Client: My target is small nuclear ribonucleoprotein E, from Amniota: MSGLGATVVQNLIFRYLQNRSRIQVWLYEQVNMRIEGCIIGFDEYMNLVLDDAEEIHSKTKSRKQLGRIMLKGDNITLLQSVSN

My starting binder is a nanobody: QVQLQESGGGLVQAGGSLRLSCAASGRTFSSYLFGWYRQAPGKEREFVATISRGGSTYYADSVKGRFTISRDNAKNTVYLQMNSLKPEDTAVYYCAATRTDGLSDGIFIIEDPDYWGQGTQVTVSS

Predicted structure:
């Protein structure tokens, strides 16, 4: 959420929701891992609900299944669509 | 591993308040994200509220502004303060725990908690 206006981020997230996109999420303080999952909801604070989520460790490339999670919006630095 | 025991349920009139407690026993209370879930008769168990290891919270829309989750790491206890109760809040309330040390504190695992309590009945009469 930092670095983007709320309206722009809300529109992007809404497009991902409509397209049933699987997304990758980078976290503010976590350079060694990212989260991947299918976005199924969000709120006015840009908190995201992801389904079938995985934690991906950057160095080992290992994946940990997390299931359904909520990500606090203030920890998110980047959202990026993953090709279907 | 952790064992969870809820208490504080009971009968209350609509508009009233109730505070649930969840006593956690076992090792490393501070390594867990805790949550409250509820199951009304004939319905699936649903998420109510969660609190991270660091104290950040997240609520289901149906309880926002009325319920408050908190934790006391010194007492190994999680609380759910329920205000402005409605008949629709009638359910068995479950405390649940998921081990999240090693994950960012901003990640709330909602599905498939690692450990469940036995539940406490909350009944809200009109």

How does it sit?

Consultant: The structures here are computed rather than measured, and every verdict on binding comes from a prediction of the interface. Numbering runs sequentially along each chain, without an antibody scheme.

The binder's CDR3 loop lies along a target strand. Its Gly106 and Phe108 form backbone hydrogen bonds with target Lys72 and Met70 respectively, while its Ile110 and Glu111 do so with target Arg68. Binder Ile107 nestles among target Leu27, Ile35, Ile69 and Leu71. From CDR2, Tyr58 reaches target Met70.

Client: The first round changes the binder by Gly106→Ser, where glycine offers only its backbone bond to target Lys72. What happens?

Consultant: The variant is predicted to bind much more tightly and becomes the current lead. Serine keeps the backbone bond, rests against target Lys72 and Asn75, and hydrogen-bonds to Asn75. Its small hydroxyl side chain probably suits this polar spot. Elsewhere, binder Leu103 meets target Leu66, while binder Ile107 loses target Leu27 and Leu71.

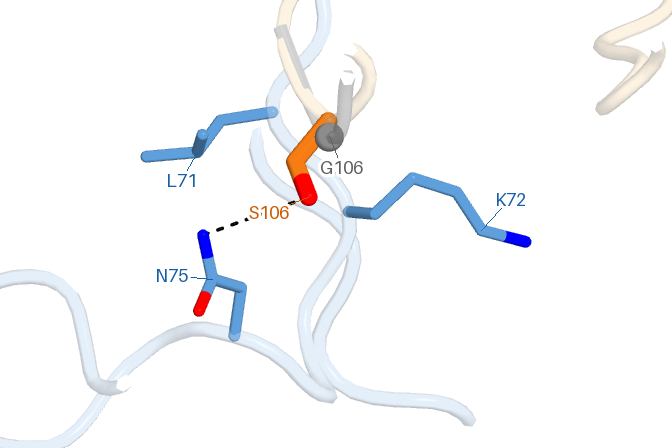
Gly106→Ser, with the old residue in gray, the new in orange, and target Leu71, Lys72 and Asn75 in blue. Here and below, any dashes link polar atoms that lie close in one sampled model; the discussion ignores those that don't recur across predictions.

Client: What about Gly102→Leu with Phe108→Asp, both in CDR3? The glycine grazes target Glu55, and the phenylalanine lies against target Met70 and Lys72.

Consultant: Together they are predicted to impair binding severely. No reliable pose emerges, so there are no new contacts to read. Putting a charge beside hydrophobic Met70 could be costly, but the two changes' effects cannot be separated.

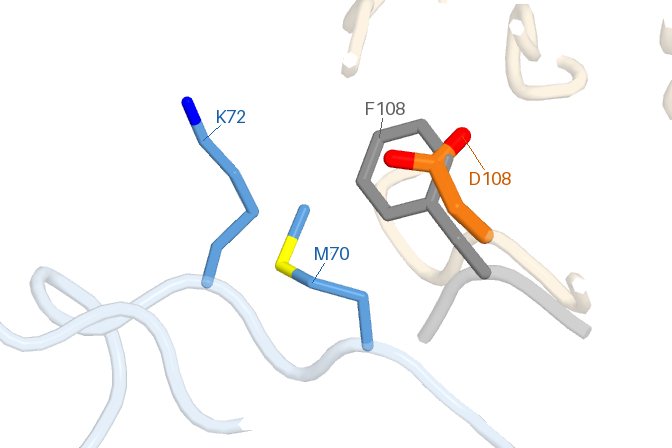
Phe108→Asp, laid onto the earlier design's pose, with target Met70 and Lys72.

Client: And Ile107→Met? In the current lead, this isoleucine touches target Ile35 and Ile69.

Consultant: That design is less likely to bind, by the model. Methionine keeps both partners and adds target Leu66 and Leu71, but the pose shifts and binder Ser106 loses its hydrogen bond to target Asn75. The longer side chain may displace the loop, at a cost that new salt bridges elsewhere do not repay.

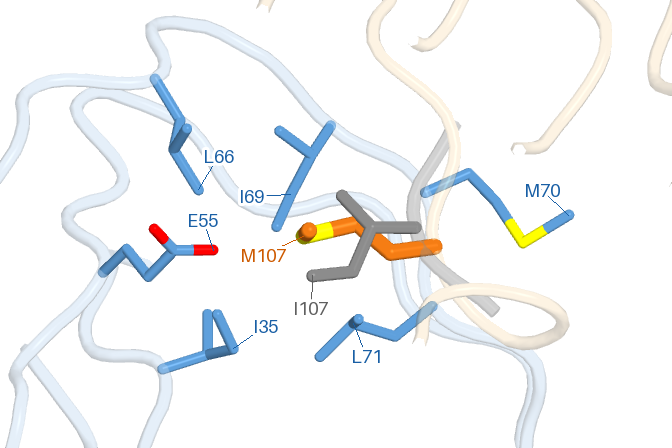
Ile107→Met, with target Ile35, Glu55, Leu66, Ile69, Met70 and Leu71.

Client: How does Ser106→Ile fare? The serine contacts target Lys72 and Asn75.

Consultant: It is predicted to bind far more weakly than the current lead. Isoleucine retains the backbone bond and touches target Leu27, Leu71 and Asn75, but its side chain cannot hydrogen-bond, and the pose moves. The position seems to prefer something small and polar over added hydrophobic bulk.

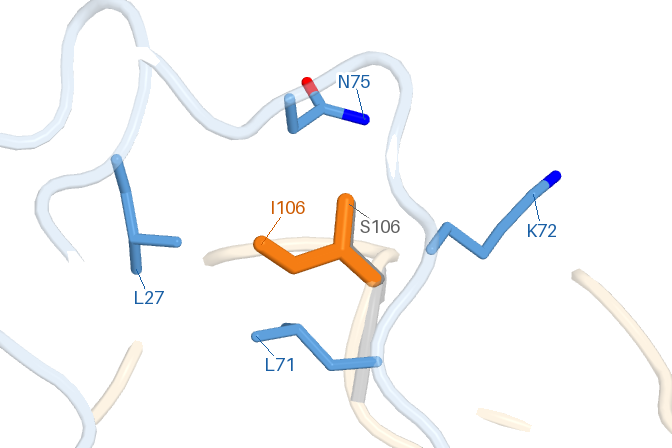
Ser106→Ile, with target Leu27, Leu71, Lys72 and Asn75.

Client: The next round is Ile110→Met. The isoleucine bonds to the backbone of target Arg68 and sits against Ile69 and Met70.

Consultant: Predicted binding is about the same, so the current lead stays. Methionine preserves those contacts and also leans on target Arg68, while binder Ser106 eases away from target Lys72. One medium-sized hydrophobic side chain apparently stands in for another.

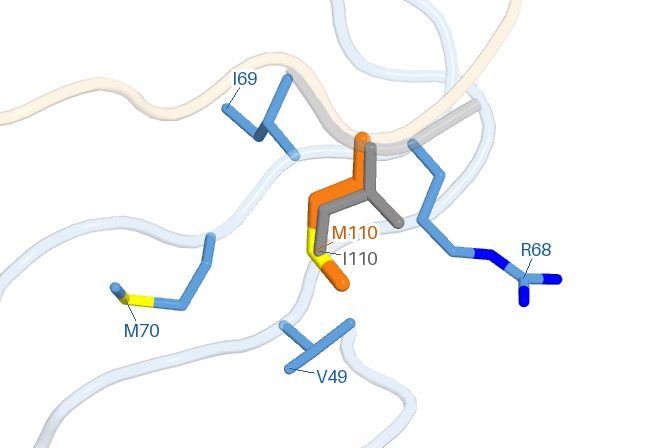
Ile110→Met, with target Val49, Arg68, Ile69 and Met70.

Client: What does Phe108→Leu do, replacing the ring that lies against target Met70 and Lys72?

Consultant: The change is predicted to impair binding. Leucine holds on to Met70 through both backbone and side chain, but no longer touches Lys72. That loss need not be the cause; leucine's branched shape may simply fit this surface less well.

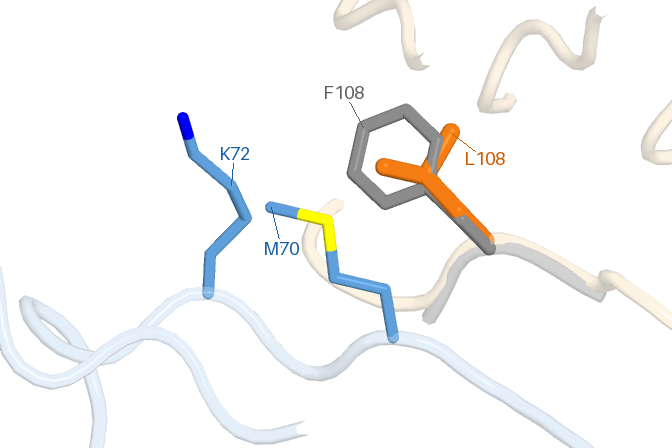
Phe108→Leu, with target Met70 and Lys72.

Client: Suppose Ser106→Gly comes with Ile110→Phe. The serine engages target Lys72 and Asn75, and the isoleucine target Arg68, Ile69 and Met70.

Consultant: By the model, this variant is far less likely to bind, and it has no dependable placement on the target. Returning to glycine undoes the first round's gain, which probably contributes. The phenylalanine's own effect remains unknown.

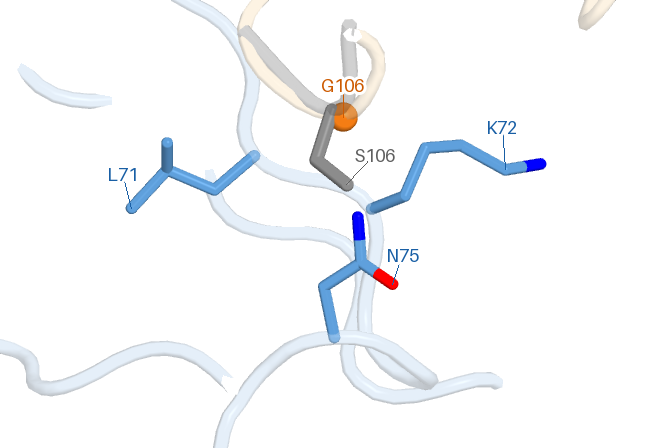
Ser106→Gly, with target Leu71, Lys72 and Asn75.

Client: Over in CDR2, what about Tyr58→Asp? The tyrosine rests on target Met70.

Consultant: Much weaker binding is predicted, and the model cannot settle on a pose. A short, charged side chain is probably a poor substitute for a ring covering a hydrophobic patch, since shielding a carboxylate from water is costly.

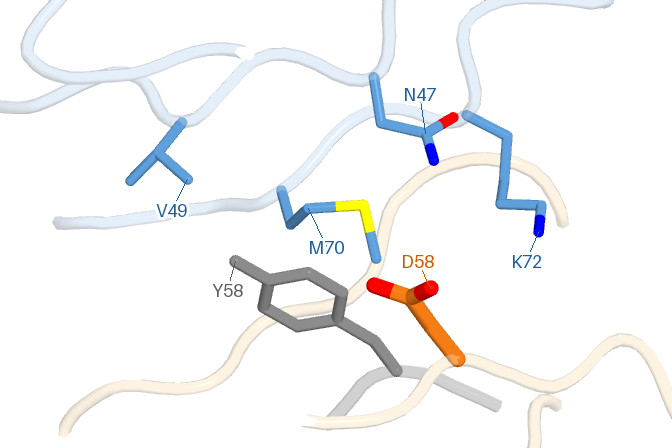
Tyr58→Asp, with target Asn47, Val49, Met70 and Lys72.

Client: Back in CDR3, how about Phe108→Met? Again, the ring touches target Met70 and Lys72.

Consultant: This design is predicted to bind more tightly and becomes the current lead, carrying Ser106 and Met108. Methionine keeps the backbone bond and side-chain contact with target Met70 and gives up Lys72. Leucine has the same partners, so the contacts do not explain the difference. A flexible, unbranched chain may mould to Met70 better.

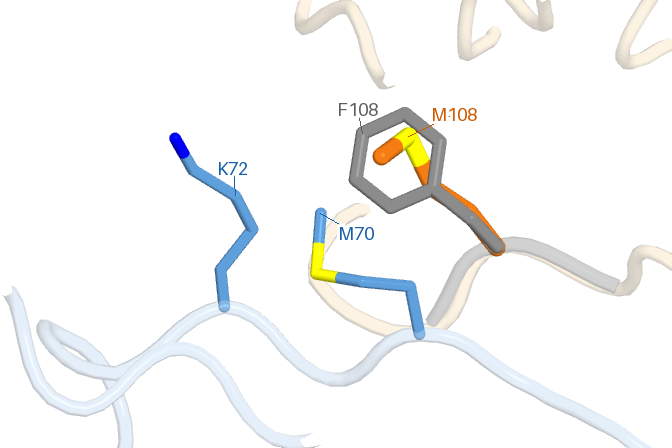
Phe108→Met, with target Met70 and Lys72.

Client: Now Ser104→Pro with Ile110→Leu. In the current lead, Ser104 touches target Gln30 and hydrogen-bonds to Asn75; binder Ile110 touches target Ile69 and bonds to the Arg68 backbone.

Consultant: The pair is predicted to improve binding, and both changes join the current lead. Proline gives up the hydrogen bond but lies against target Gln30 and Met33. Leucine keeps the backbone bond and contacts target Arg68, Ile69 and Met70, while binder Ile107 regains target Leu71. Proline may stiffen the loop and leucine may fit the strand more snugly, but neither can be credited alone.

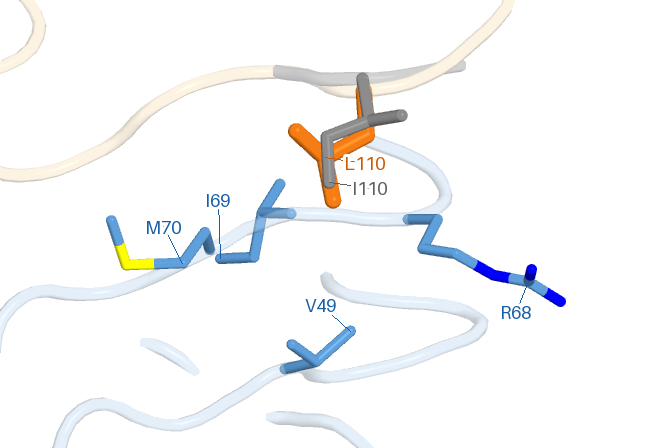
Ile110→Leu, with target Val49, Arg68, Ile69 and Met70.

Client: What follows from Pro104→Tyr, given the proline's contacts with target Gln30 and Met33?

Consultant: The variant is much less likely to bind, by the model. Tyrosine finds no lasting partner, the pose shifts, and binder Ser106 no longer nestles against target Lys72 and Asn75. A large ring in place of proline probably reshapes the loop and disturbs its neighbours.

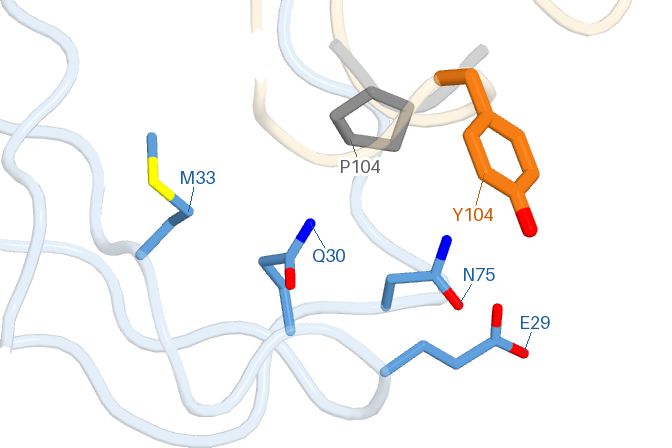
Pro104→Tyr, with target Glu29, Gln30, Met33 and Asn75.

Client: And Tyr58→Trp? The tyrosine now covers target Val49 as well as Met70.

Consultant: Predicted binding hardly moves, and tyrosine stays. Tryptophan keeps both partners and extends to target Asp43 and Asn47. Covering the hydrophobic patch seems to be what counts, with little gained from its polar rim.

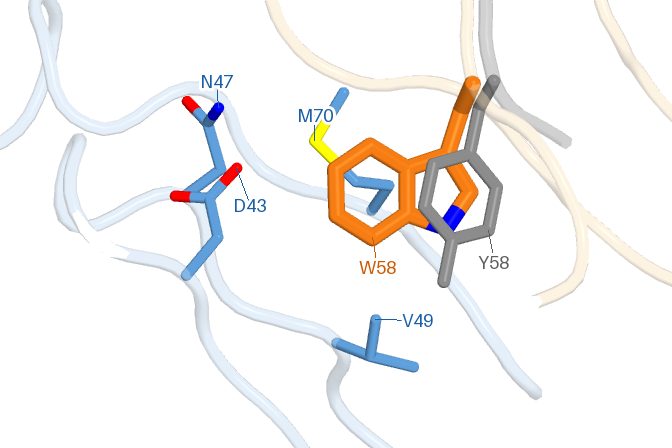
Tyr58→Trp, with target Asp43, Asn47, Val49 and Met70.

Client: What about Asp101→Ser in CDR3? The aspartate forms a salt bridge with target Lys64.

Consultant: The model finds this design about as likely to bind, so the current lead stands. Serine makes no persistent contact with the target. The salt bridge apparently adds little, perhaps because water competes for both charges.

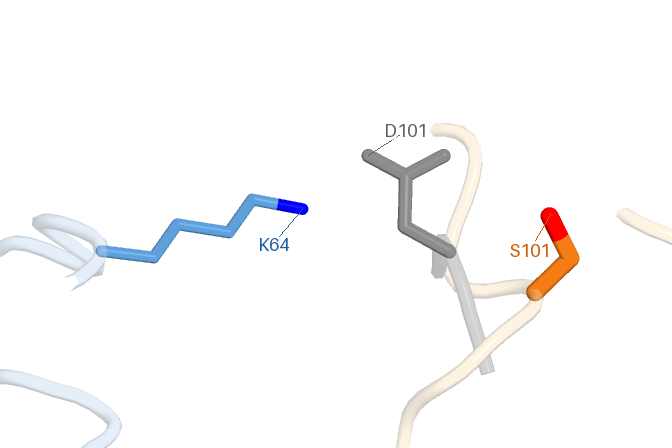
Asp101→Ser, with target Lys64.

Client: How does Tyr58→Phe compare, again where tyrosine meets target Val49 and Met70?

Consultant: It leaves predicted binding essentially unchanged and is not carried forward. Phenylalanine touches the same residues, suggesting that the ring does the work and the hydroxyl is dispensable.

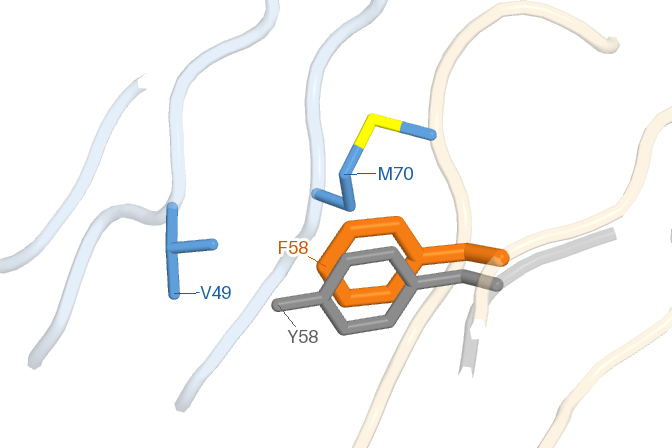
Tyr58→Phe, with target Val49 and Met70.

Client: And Thr100→Ser? This CDR3 threonine has no stable partner on the target.

Consultant: The two designs are expected to bind about equally, and threonine remains. Serine has no stable partner either, so the missing methyl group probably matters little to the interface.

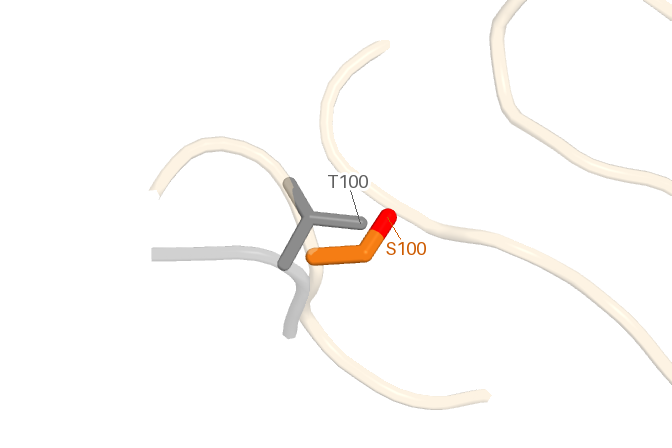
Thr100→Ser, with no target residue near enough to draw.

Client: What of Pro104→Gln, where proline sits beside target Gln30 and Met33?

Consultant: It is predicted to impair binding greatly. Glutamine only brushes target Glu29, and binder Ser106 loses its hydrogen bond to target Asn75. Without proline's ring constraining the backbone, the loop may hold that serine less precisely.

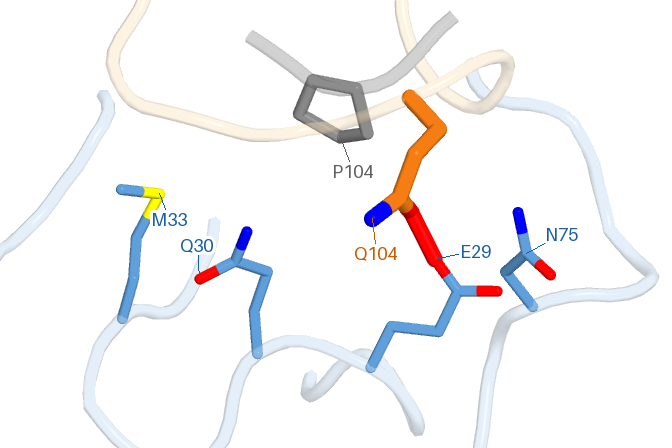
Pro104→Gln, with target Glu29, Gln30, Met33 and Asn75.

Client: And Pro104→Met, starting from those same contacts with target Gln30 and Met33?

Consultant: This variant is predicted to bind more weakly, though the drop is smaller than with tyrosine or glutamine. Methionine touches target Leu27 and Gln30 but misses Met33, and binder Ile107 loses target Leu71. Its hydrophobic contact may partly make up for the loss of proline's compact, rigid shape.

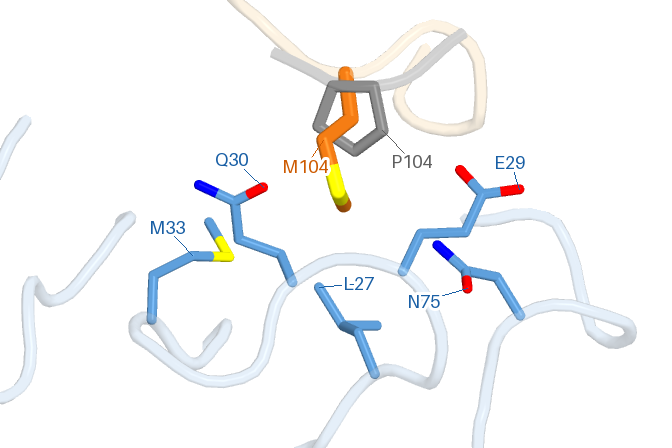
Pro104→Met, with target Leu27, Glu29, Gln30, Met33 and Asn75.

Client: Which design ranks highest overall?

Consultant: The one carrying Ser104→Pro, Gly106→Ser, Phe108→Met and Ile110→Leu. It is predicted to bind far more tightly than the start, with a confidently modelled interface: QVQLQESGGGLVQAGGSLRLSCAASGRTFSSYLFGWYRQAPGKEREFVATISRGGSTYYADSVKGRFTISRDNAKNTVYLQMNSLKPEDTAVYYCAATRTDGLPDSIMILEDPDYWGQGTQVTVSS

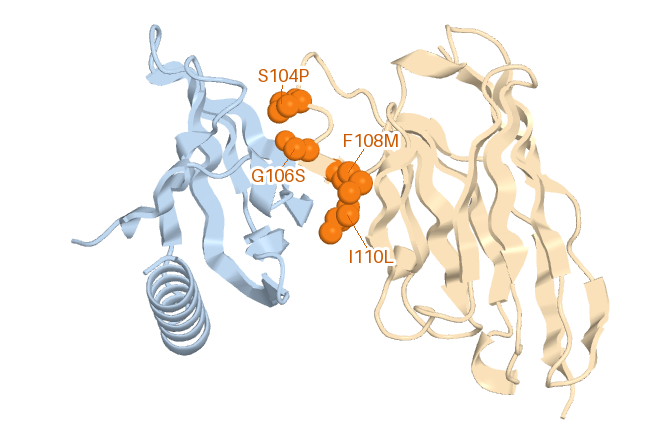
The whole final complex, with the target in pale blue, the binder in pale orange, and side chains that differ from the start as orange spheres.

Client: So what does this target want from a binder?

Consultant: The predictions favor a CDR3 whose backbone pairs with target Arg68, Met70 and Lys72. Along it, they favor a small, polar serine at 106 for target Asn75, isoleucine at 107 among target Ile35, Ile69 and Leu71, and flexible methionine at 108 against target Met70. A medium hydrophobic residue suits binder position 110, and proline suits 104, beside target Gln30 and Met33. In CDR2, tyrosine, phenylalanine and tryptophan serve about equally at 58, over target Val49 and Met70. Binder positions 100 and 101 each tolerate serine.

The predictions argue against aspartate at 58, glycine or isoleucine at 106, methionine at 107, leucine at 108, and long or bulky replacements for Pro104. Extra contacts are no bargain in these models when they move the loop out of place.